Client: My target is a histidine triad (HIT) family protein from Kutzneria kofuensis, possibly just one domain of it.

Target sequence: MPIAPGHTLVIPTAHITDIFDAEPSVLAASMVLVRRVADGMRSALGAQGVNILNASGPGSEQSVPHLHFHVIPRWGNDNFTTWPAGRSQHQIDDDPVRLSAMGTAPPVDGGSAHRRAQE

Starting nanobody: QVQLVESGGGLVQAGGSLRLSCAASGRTSDIYAVGWFRQAQGKEREFVATIISSDGSTYYTNSVKGRFTISRDDATNTVYLQMNSLKPEDTAIYYCAANTVKVALPLLRPEDYNYWGQGTQVTVSS

Here is the predicted structure of the unmutated complex.
Amino acid sequence: MPIAPGHTLVIPTAHITDIFDAEPSVLAASMVLVRRVADGMRSALGAQGVNILNASGPGSEQSVPHLHFHVIPRWGNDNFTTWPAGRSQHQIDDDPVRLSAMGTAPPVDGGSAHRRAQE
Amino acid sequence: QVQLVESGGGLVQAGGSLRLSCAASGRTSDIYAVGWFRQAQGKEREFVATIISSDGSTYYTNSVKGRFTISRDDATNTVYLQMNSLKPEDTAIYYCAANTVKVALPLLRPEDYNYWGQGTQVTVSS
Repeated sequence: MPIAPGHTLVIPTAHITDIFDAEPSVLAASMVLVRRVADGMRSALGAQGVNILNASGPGSEQSVPHLHFHVIPRWGNDNFTTWPAGRSQHQIDDDPVRLSAMGTAPPVDGGSAHRRAQE
Repeated sequence: QVQLVESGGGLVQAGGSLRLSCAASGRTSDIYAVGWFRQAQGKEREFVATIISSDGSTYYTNSVKGRFTISRDDATNTVYLQMNSLKPEDTAIYYCAANTVKVALPLLRPEDYNYWGQGTQVTVSS
């Protein structure tokens, strides 16, 4: 069901569960098309802005186990809310070592079982 | 990954015909669309035709409608471009391209395609 007029999905055809399983080349190809869809929303639908949404992994509310991007056109007063009203209740320290590790390797014991070998 | 190999180019007189082939190999089940583009000397690569794998829908640039036909043979993973009533203006390097990302938009730009063949020369003499 579309969330808004022109709401569009961009979906790699390969069997890729989430962003953690995606090859960089697939992500790049997907983002090129996301941008093309977003440009079209502005020029053809008069959208003032665009939201690009993805849910990957447990806790993200991913309901379909196949990587996809939602491209959603936005207009002023469109009655659609992107950000939740509340704040995350999850607590972490301001530990510089933990924060500096972002983007290097996935966590071993806190990681999900989403990473899969291709078959 | 997807590999594409074009064949069938050559020299032909105006009014003649050629059939280009694009043989796909590798992860061919990932292909959502196959398109043909062409590049004349000194010009940018331009859209010619595309075929969508899931439903066989076809799209053509206006200058080739009624003269060119794109088709697909699923058994051989080969896409064809039948070019009839050729004109000198059709002279170009013809490229086959594949897209592996599903989206509901016209795939008319080279940037919409993430795999490319080497190109095959088509020369139409007057």

Where is the site?

Consultant: It spans a target helix bearing Ala29, Leu33 and Arg36, and a neighbouring strand and loop from Leu9 to Ala14. Numbering is sequential along each chain, not by an antibody scheme. All structures and changes in binding here are predictions, not measurements.

Client: Every swap is in the nanobody, made on the best design so far, the parent sequence. First is Asp112→Gly, in CDR3. The aspartate lies against target Leu33 and forms a salt bridge with Arg36. Does the swap tend to improve or spoil binding?

Consultant: It tends to spoil predicted binding badly, and no reliable pose emerges. Glycine has no side chain, so losing the charge pairing and packing is the likely cause.

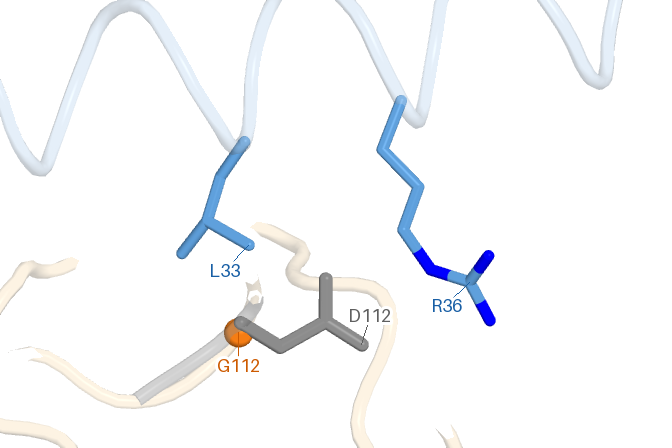
Asp112→Gly overlaid on the parent pose near target Leu33 and Arg36, with the old side chain gray, the new residue orange and target residues blue. In every panel, a dashed line is a polar contact in that particular model; only those that persist from model to model count as bonds in the text.

Client: What's the verdict on Leu105→Pro + Leu107→Tyr + Asn114→Pro? These CDR3 residues respectively contact target Arg36 and Val37, graze Leu33, and rest on Ala29.

Consultant: Very unfavourable, with much weaker predicted binding and no trustworthy pose. Two new prolines may distort the loop, but no swap can be singled out.

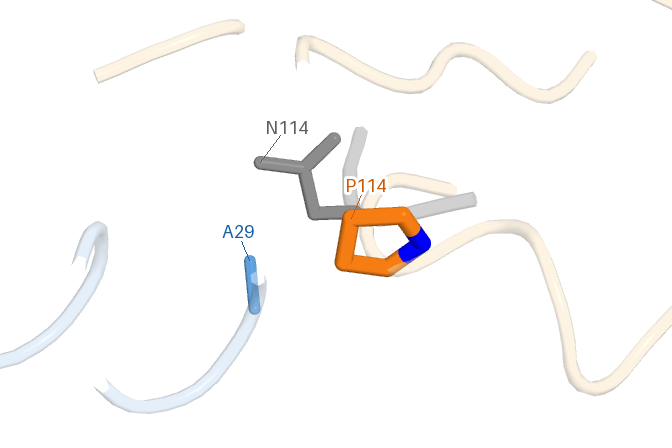
Asn114→Pro beside target Ala29.

Client: Take Ile31→Asp + Tyr32→His + Leu108→Arg. The first two, in CDR1, brush target Thr13, and the CDR3 leucine brushes Arg36. Is this variant stronger or weaker than the parent sequence?

Consultant: Weaker, as modelled. His32 still brushes Thr13, but Asp31 and Arg108 make no lasting contact, and binder Asp30 comes off target Ala14. CDR1 may shift, or the new arginine may repel Arg36.

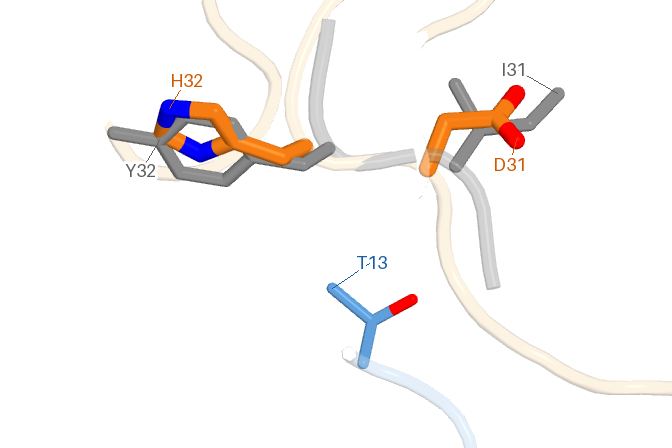
Tyr32→His + Ile31→Asp near target Thr13.

Client: Does Leu105→Phe + Arg109→Val + Asp112→His help or hurt? All three CDR3 residues touch target Arg36, with Leu105 also on Val37 and Asp112 on Leu33.

Consultant: It is predicted to hurt greatly, leaving the pose uncertain. Losing the Asp112 salt bridge is a plausible cause, though the other swaps may contribute.

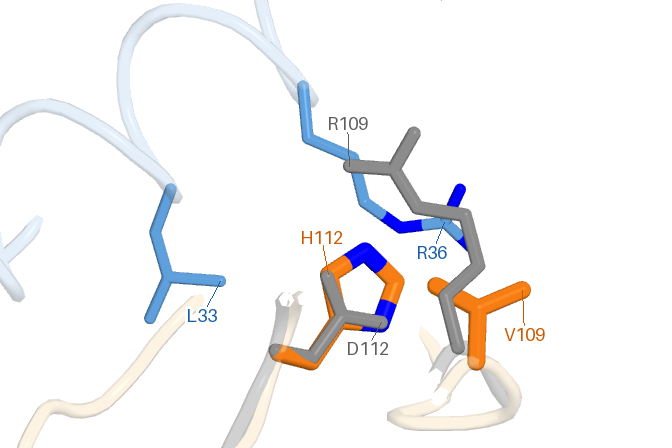
Asp112→His + Arg109→Val overlaid on the parent pose near target Leu33 and Arg36.

Client: And the verdict on Pro106→Asp? That CDR3 proline only skims target Arg36.

Consultant: Strongly unfavourable in the prediction, with no dependable pose. So slight a contact hardly explains this. Proline restricts the backbone, so it may hold the loop in its binding shape.

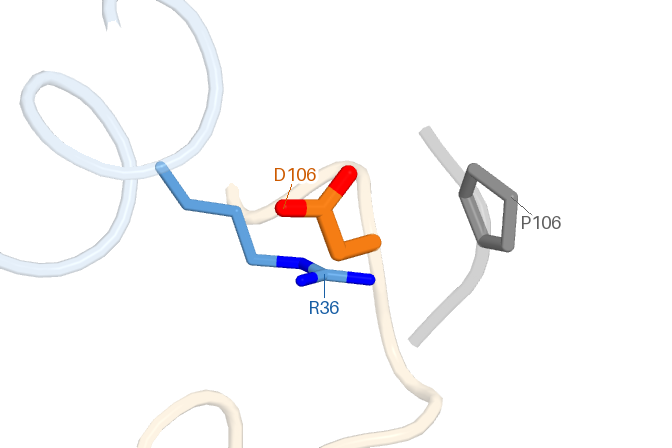
Pro106→Asp overlaid on the parent pose near target Arg36.

Client: Arg109 lies against target Arg36, positive beside positive. Is Arg109→Asp a stronger or weaker binder?

Consultant: Stronger, by prediction. Asp109 still lies against Arg36, so the gain probably comes from ending the repulsion. This variant becomes the parent sequence.

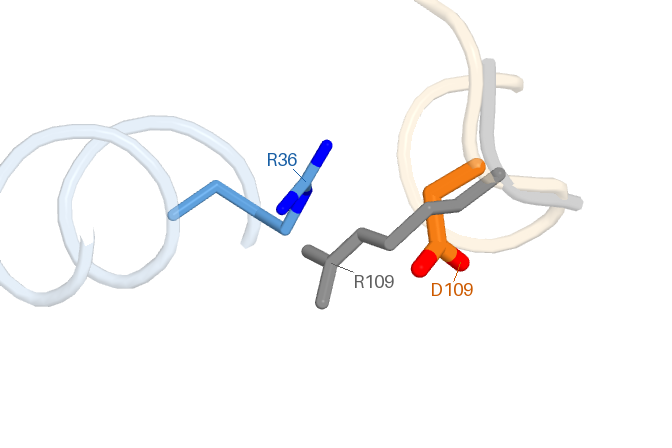
Arg109→Asp beside target Arg36.

Client: Does Val103→Leu + Asp112→Asn + Asn114→Asp improve or spoil things? In CDR3, Val103 touches target Val10 and Leu33, Asp112 meets Leu33 and Arg36, and Asn114 sits on Ala29.

Consultant: It spoils computed binding severely, and the binder finds no convincing placement. Asparagine lacks the charge for a salt bridge, and leucine may crowd the valine's space, but the effects can't be separated.

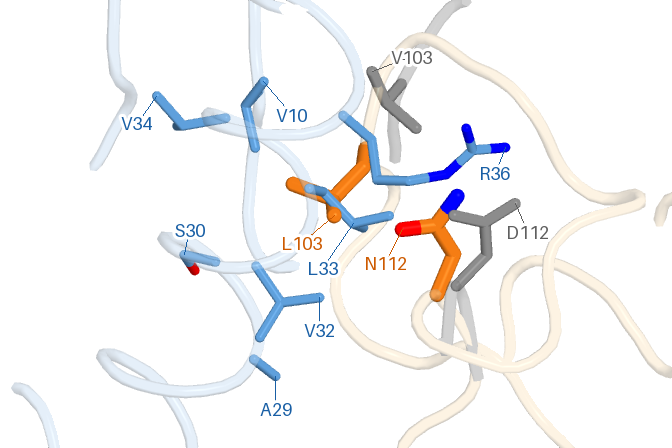
Val103→Leu + Asp112→Asn overlaid on the parent pose, with target residues including Val10, Leu33 and Arg36.

Client: How does Asp30→Pro + Tyr32→Phe + Asp109→Tyr fare? Asp30, in CDR1, has a backbone hydrogen bond to target Thr13 and touches Ala14. Tyr32 grazes Thr13, and Asp109 touches Arg36.

Consultant: Neutral, with predicted binding about unchanged. Pro30 keeps the bond and rests on Thr13, Phe32 still grazes it, and binder Ser29 takes over at Ala14. Tyr109 lies against Arg36, suggesting that avoiding positive charge there matters more than supplying an acid. The parent sequence stays.

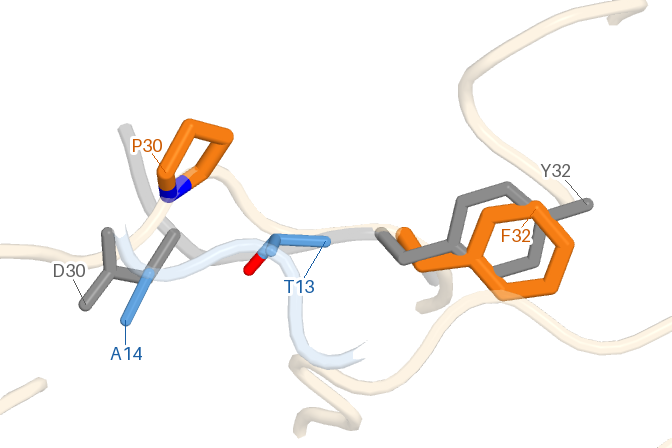
Asp30→Pro + Tyr32→Phe near target Thr13 and Ala14.

Client: Thr100, in CDR3, hydrogen-bonds with target Thr13 through backbone atoms. Is Thr100→Leu stronger or weaker?

Consultant: Neither, it is modelled about on par and isn't kept. Leu100 retains the bonds, though binder Asn114 slips off target Ala29. The threonine side chain therefore seems dispensable.

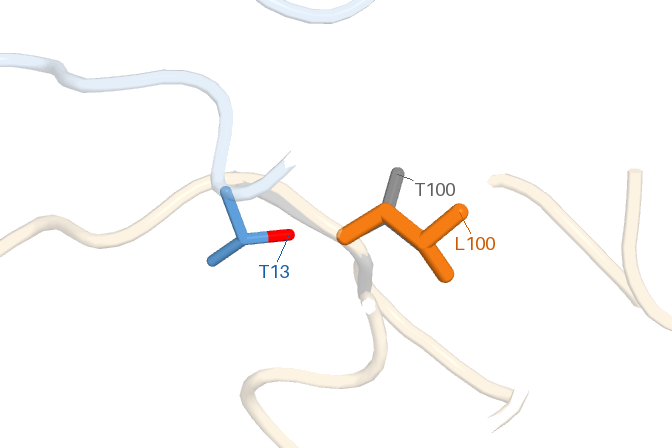
Thr100→Leu beside target Thr13.

Client: What does Tyr32→Ile + Asn99→Thr + Asp112→Ala do to binding? Tyr32 brushes target Thr13, Asn99 in CDR3 brushes Leu33, and Asp112 contacts Leu33 and pairs with Arg36.

Consultant: It is expected to spoil it badly, with no credible pose. Alanine can't pair with Arg36, which fits the earlier losses at 112, although two other swaps accompany it.

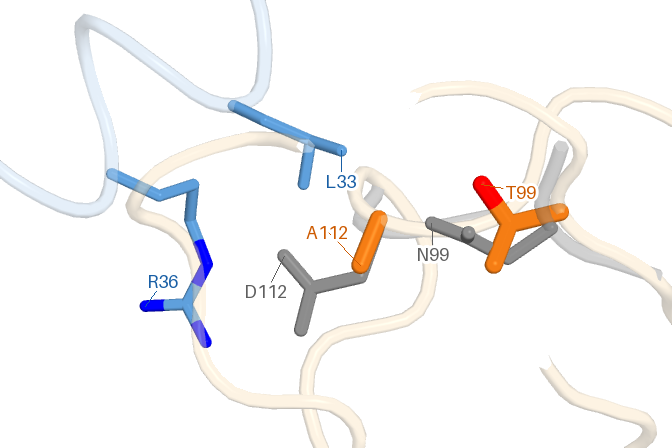
Asp112→Ala + Asn99→Thr overlaid on the parent pose near target Leu33 and Arg36.

Client: What's the verdict on Asp112→Arg alone, replacing that same partner of target Leu33 and Arg36?

Consultant: Very unfavourable. Predicted binding is far weaker and the pose is unresolved. Reversing the charge presumably turns attraction to Arg36 into repulsion.

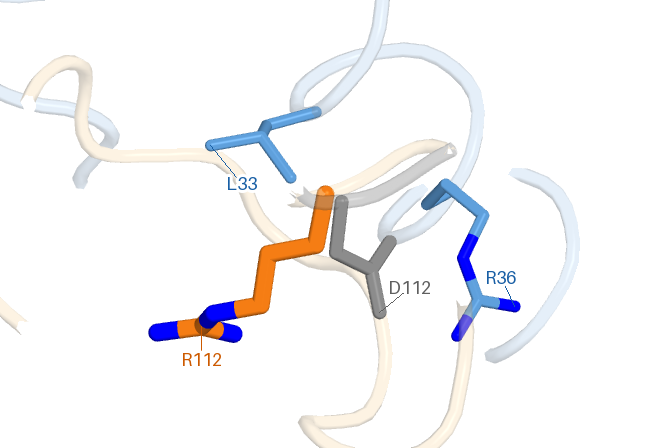
Asp112→Arg overlaid on the parent pose near target Leu33 and Arg36.

Client: Ile31 only just reaches target Thr13. Does Ile31→Ser come out stronger or weaker?

Consultant: Weaker, according to the prediction. Ser31 makes the same faint contact, so the interface offers no explanation. Isoleucine's hydrophobic bulk may support CDR1, which would also fit the round with Asp31.

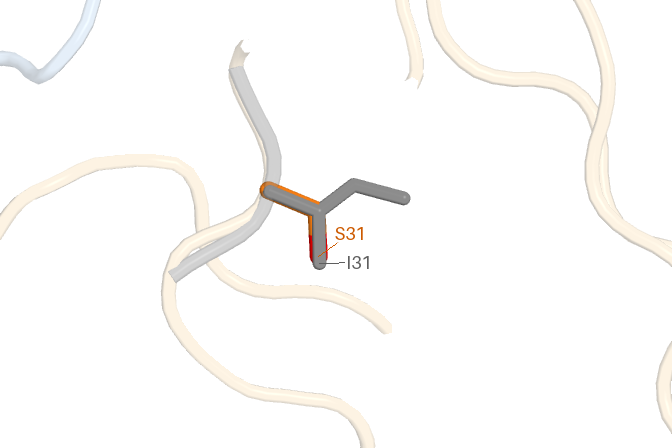
Ile31→Ser, with no target residue close enough to be drawn.

Client: Does Ser53→Trp + Thr100→Ser + Asp109→Glu improve or spoil binding? Ser53, in CDR2, has no steady partner, Thr100 bonds to target Thr13, and Asp109 touches Arg36.

Consultant: It seems to do neither in the model, so the parent sequence stands. Trp53 finds no partner either, while Ser100 and Glu109 preserve the old contacts, probably explaining the tie. Binder Arg27 gains a salt bridge to target Glu23 without evident net benefit.

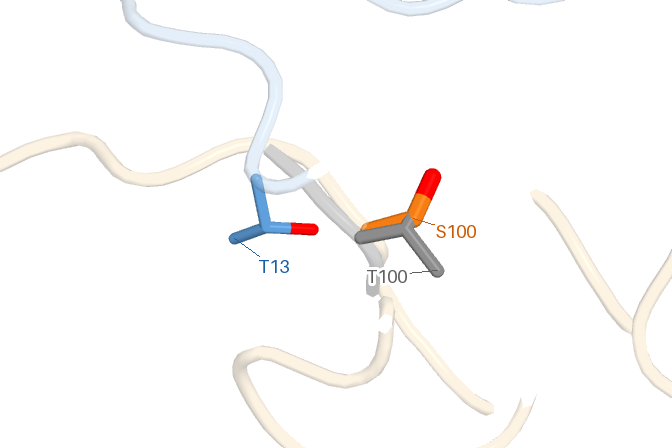
Thr100→Ser beside target Thr13.

Client: Your verdict on Asp30→Gly + Thr100→Val + Leu105→Arg? Asp30 and Thr100 bond to target Thr13, Asp30 also touches Ala14, and Leu105 rests on Val37.

Consultant: Unfavourable, with far weaker computed binding and no settled pose. Positions 30 and 100 have tolerated other swaps, so I suspect the arginine, which puts positive charge by hydrophobic Val37 and near Arg36. This round doesn't isolate it.

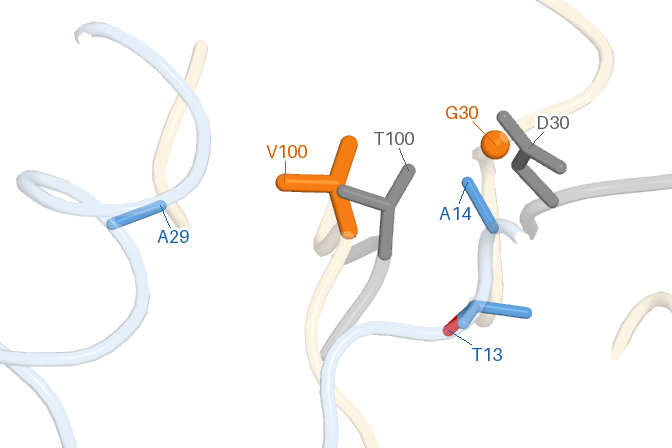
Thr100→Val + Asp30→Gly near target Thr13, Ala14 and Ala29.

Client: Is Asn99→Thr + Thr100→Ile + Val103→Leu stronger or weaker? Asn99 skims target Leu33, Thr100 bonds to Thr13, and Val103 sits against Val10 and Leu33.

Consultant: Much weaker, as predicted, with no reliable pose. Leu103 may be too bulky, or the two new branched side chains may disturb the backbone. Both Leu103 and Thr99 appear in earlier losses, but never alone.

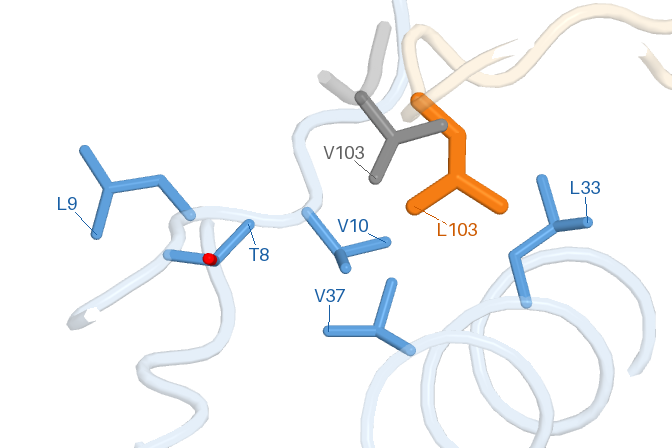
Val103→Leu among target residues including Val10, Leu33 and Val37.

Client: Lys102, in CDR3, forms a backbone-to-backbone hydrogen bond with target Ile11. Does Lys102→Trp tend to help or harm?

Consultant: It tends to harm predicted binding. Yet Trp102 keeps the bond and adds packing against target Leu9 and Ile11, so the contacts don't account for the loss. More contact need not mean a better design.

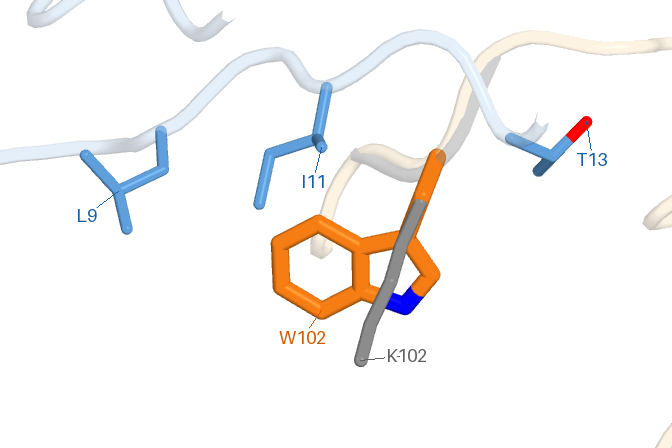
Lys102→Trp near target Leu9, Ile11 and Thr13.

Client: What's the verdict on Leu105→Phe + Asp109→Gln + Asn114→Ile? The old residues touch target Val37, Arg36 and Ala29, respectively.

Consultant: Very unfavourable, with much weaker modelled binding. Phe105 meets Arg36 as well as Val37, Gln109 now only grazes Arg36, and Ile114 stays on Ala29. Binder Asp112 comes off target Leu33, while binder Arg27 pairs with target Glu23. The larger ring may push CDR3 out of register, though it is not tested alone.

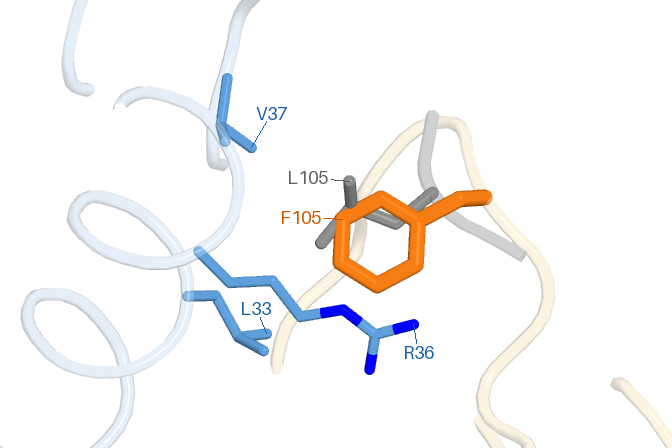
Leu105→Phe near target Leu33, Arg36 and Val37.

Client: Is Tyr32→Phe + Val101→Ile + Asp112→Glu stronger or weaker? Tyr32 brushes target Thr13, and Val101 in CDR3 nestles among Pro12, Ala29, Ser30 and Leu33. Asp112 touches Leu33 and pairs with Arg36.

Consultant: Stronger in the prediction, so all three are kept. Phe32 and Ile101 retain the old contacts, and Glu112 keeps the salt bridge while packing against both Leu33 and Arg36. Binder Val103 loses touch with target Val10. Isoleucine may fill its hollow better, and the longer acid may reach Arg36 more comfortably, but neither can take sole credit.

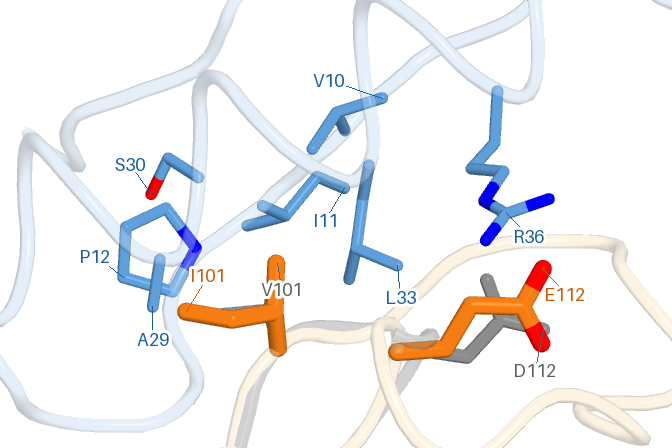
Val101→Ile + Asp112→Glu among target residues including Pro12, Ala29, Leu33 and Arg36.

Client: Which design is best overall?

Consultant: That one, carrying Tyr32→Phe + Val101→Ile + Arg109→Asp + Asp112→Glu. It is predicted to bind far better than the start, with a confidently modelled interface.

Final nanobody: QVQLVESGGGLVQAGGSLRLSCAASGRTSDIFAVGWFRQAQGKEREFVATIISSDGSTYYTNSVKGRFTISRDDATNTVYLQMNSLKPEDTAIYYCAANTIKVALPLLDPEEYNYWGQGTQVTVSS

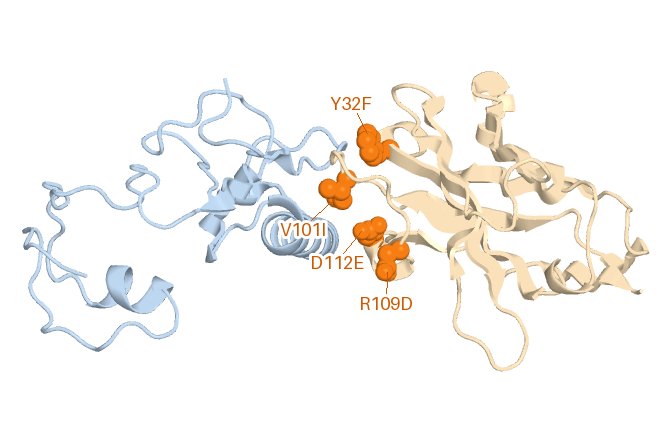
The whole final complex, with the target pale blue, the binder pale orange and side chains that differ from the start as orange spheres.

Client: So what does this target want from a binder?

Consultant: Above all, the predictions favour negative charge around target Arg36. In the final model, binder Asp109, Glu111 and Glu112 all form salt bridges with it. Position 112 appears to need an acid, while 109 also tolerates tyrosine in one combination.

They also favour moderately sized hydrophobic side chains: isoleucine at binder 101 between target Pro12 and the helix, and leucine at 105 on target Val37. Binder positions 30, 100 and 102 hold target Thr13 and Ile11 through backbone hydrogen bonds, with some side-chain freedom at 30 and 100. Binder Asn114 covers target Ala29, and framework Gln1 bonds to target Glu23.

The predictions argue against positive charge at binder 109 or 112, tryptophan at 102 and, less certainly, extra bulk at 103 or 105. They favour keeping binder Pro106 and Ile31, which may shape the loops despite making little contact with the target.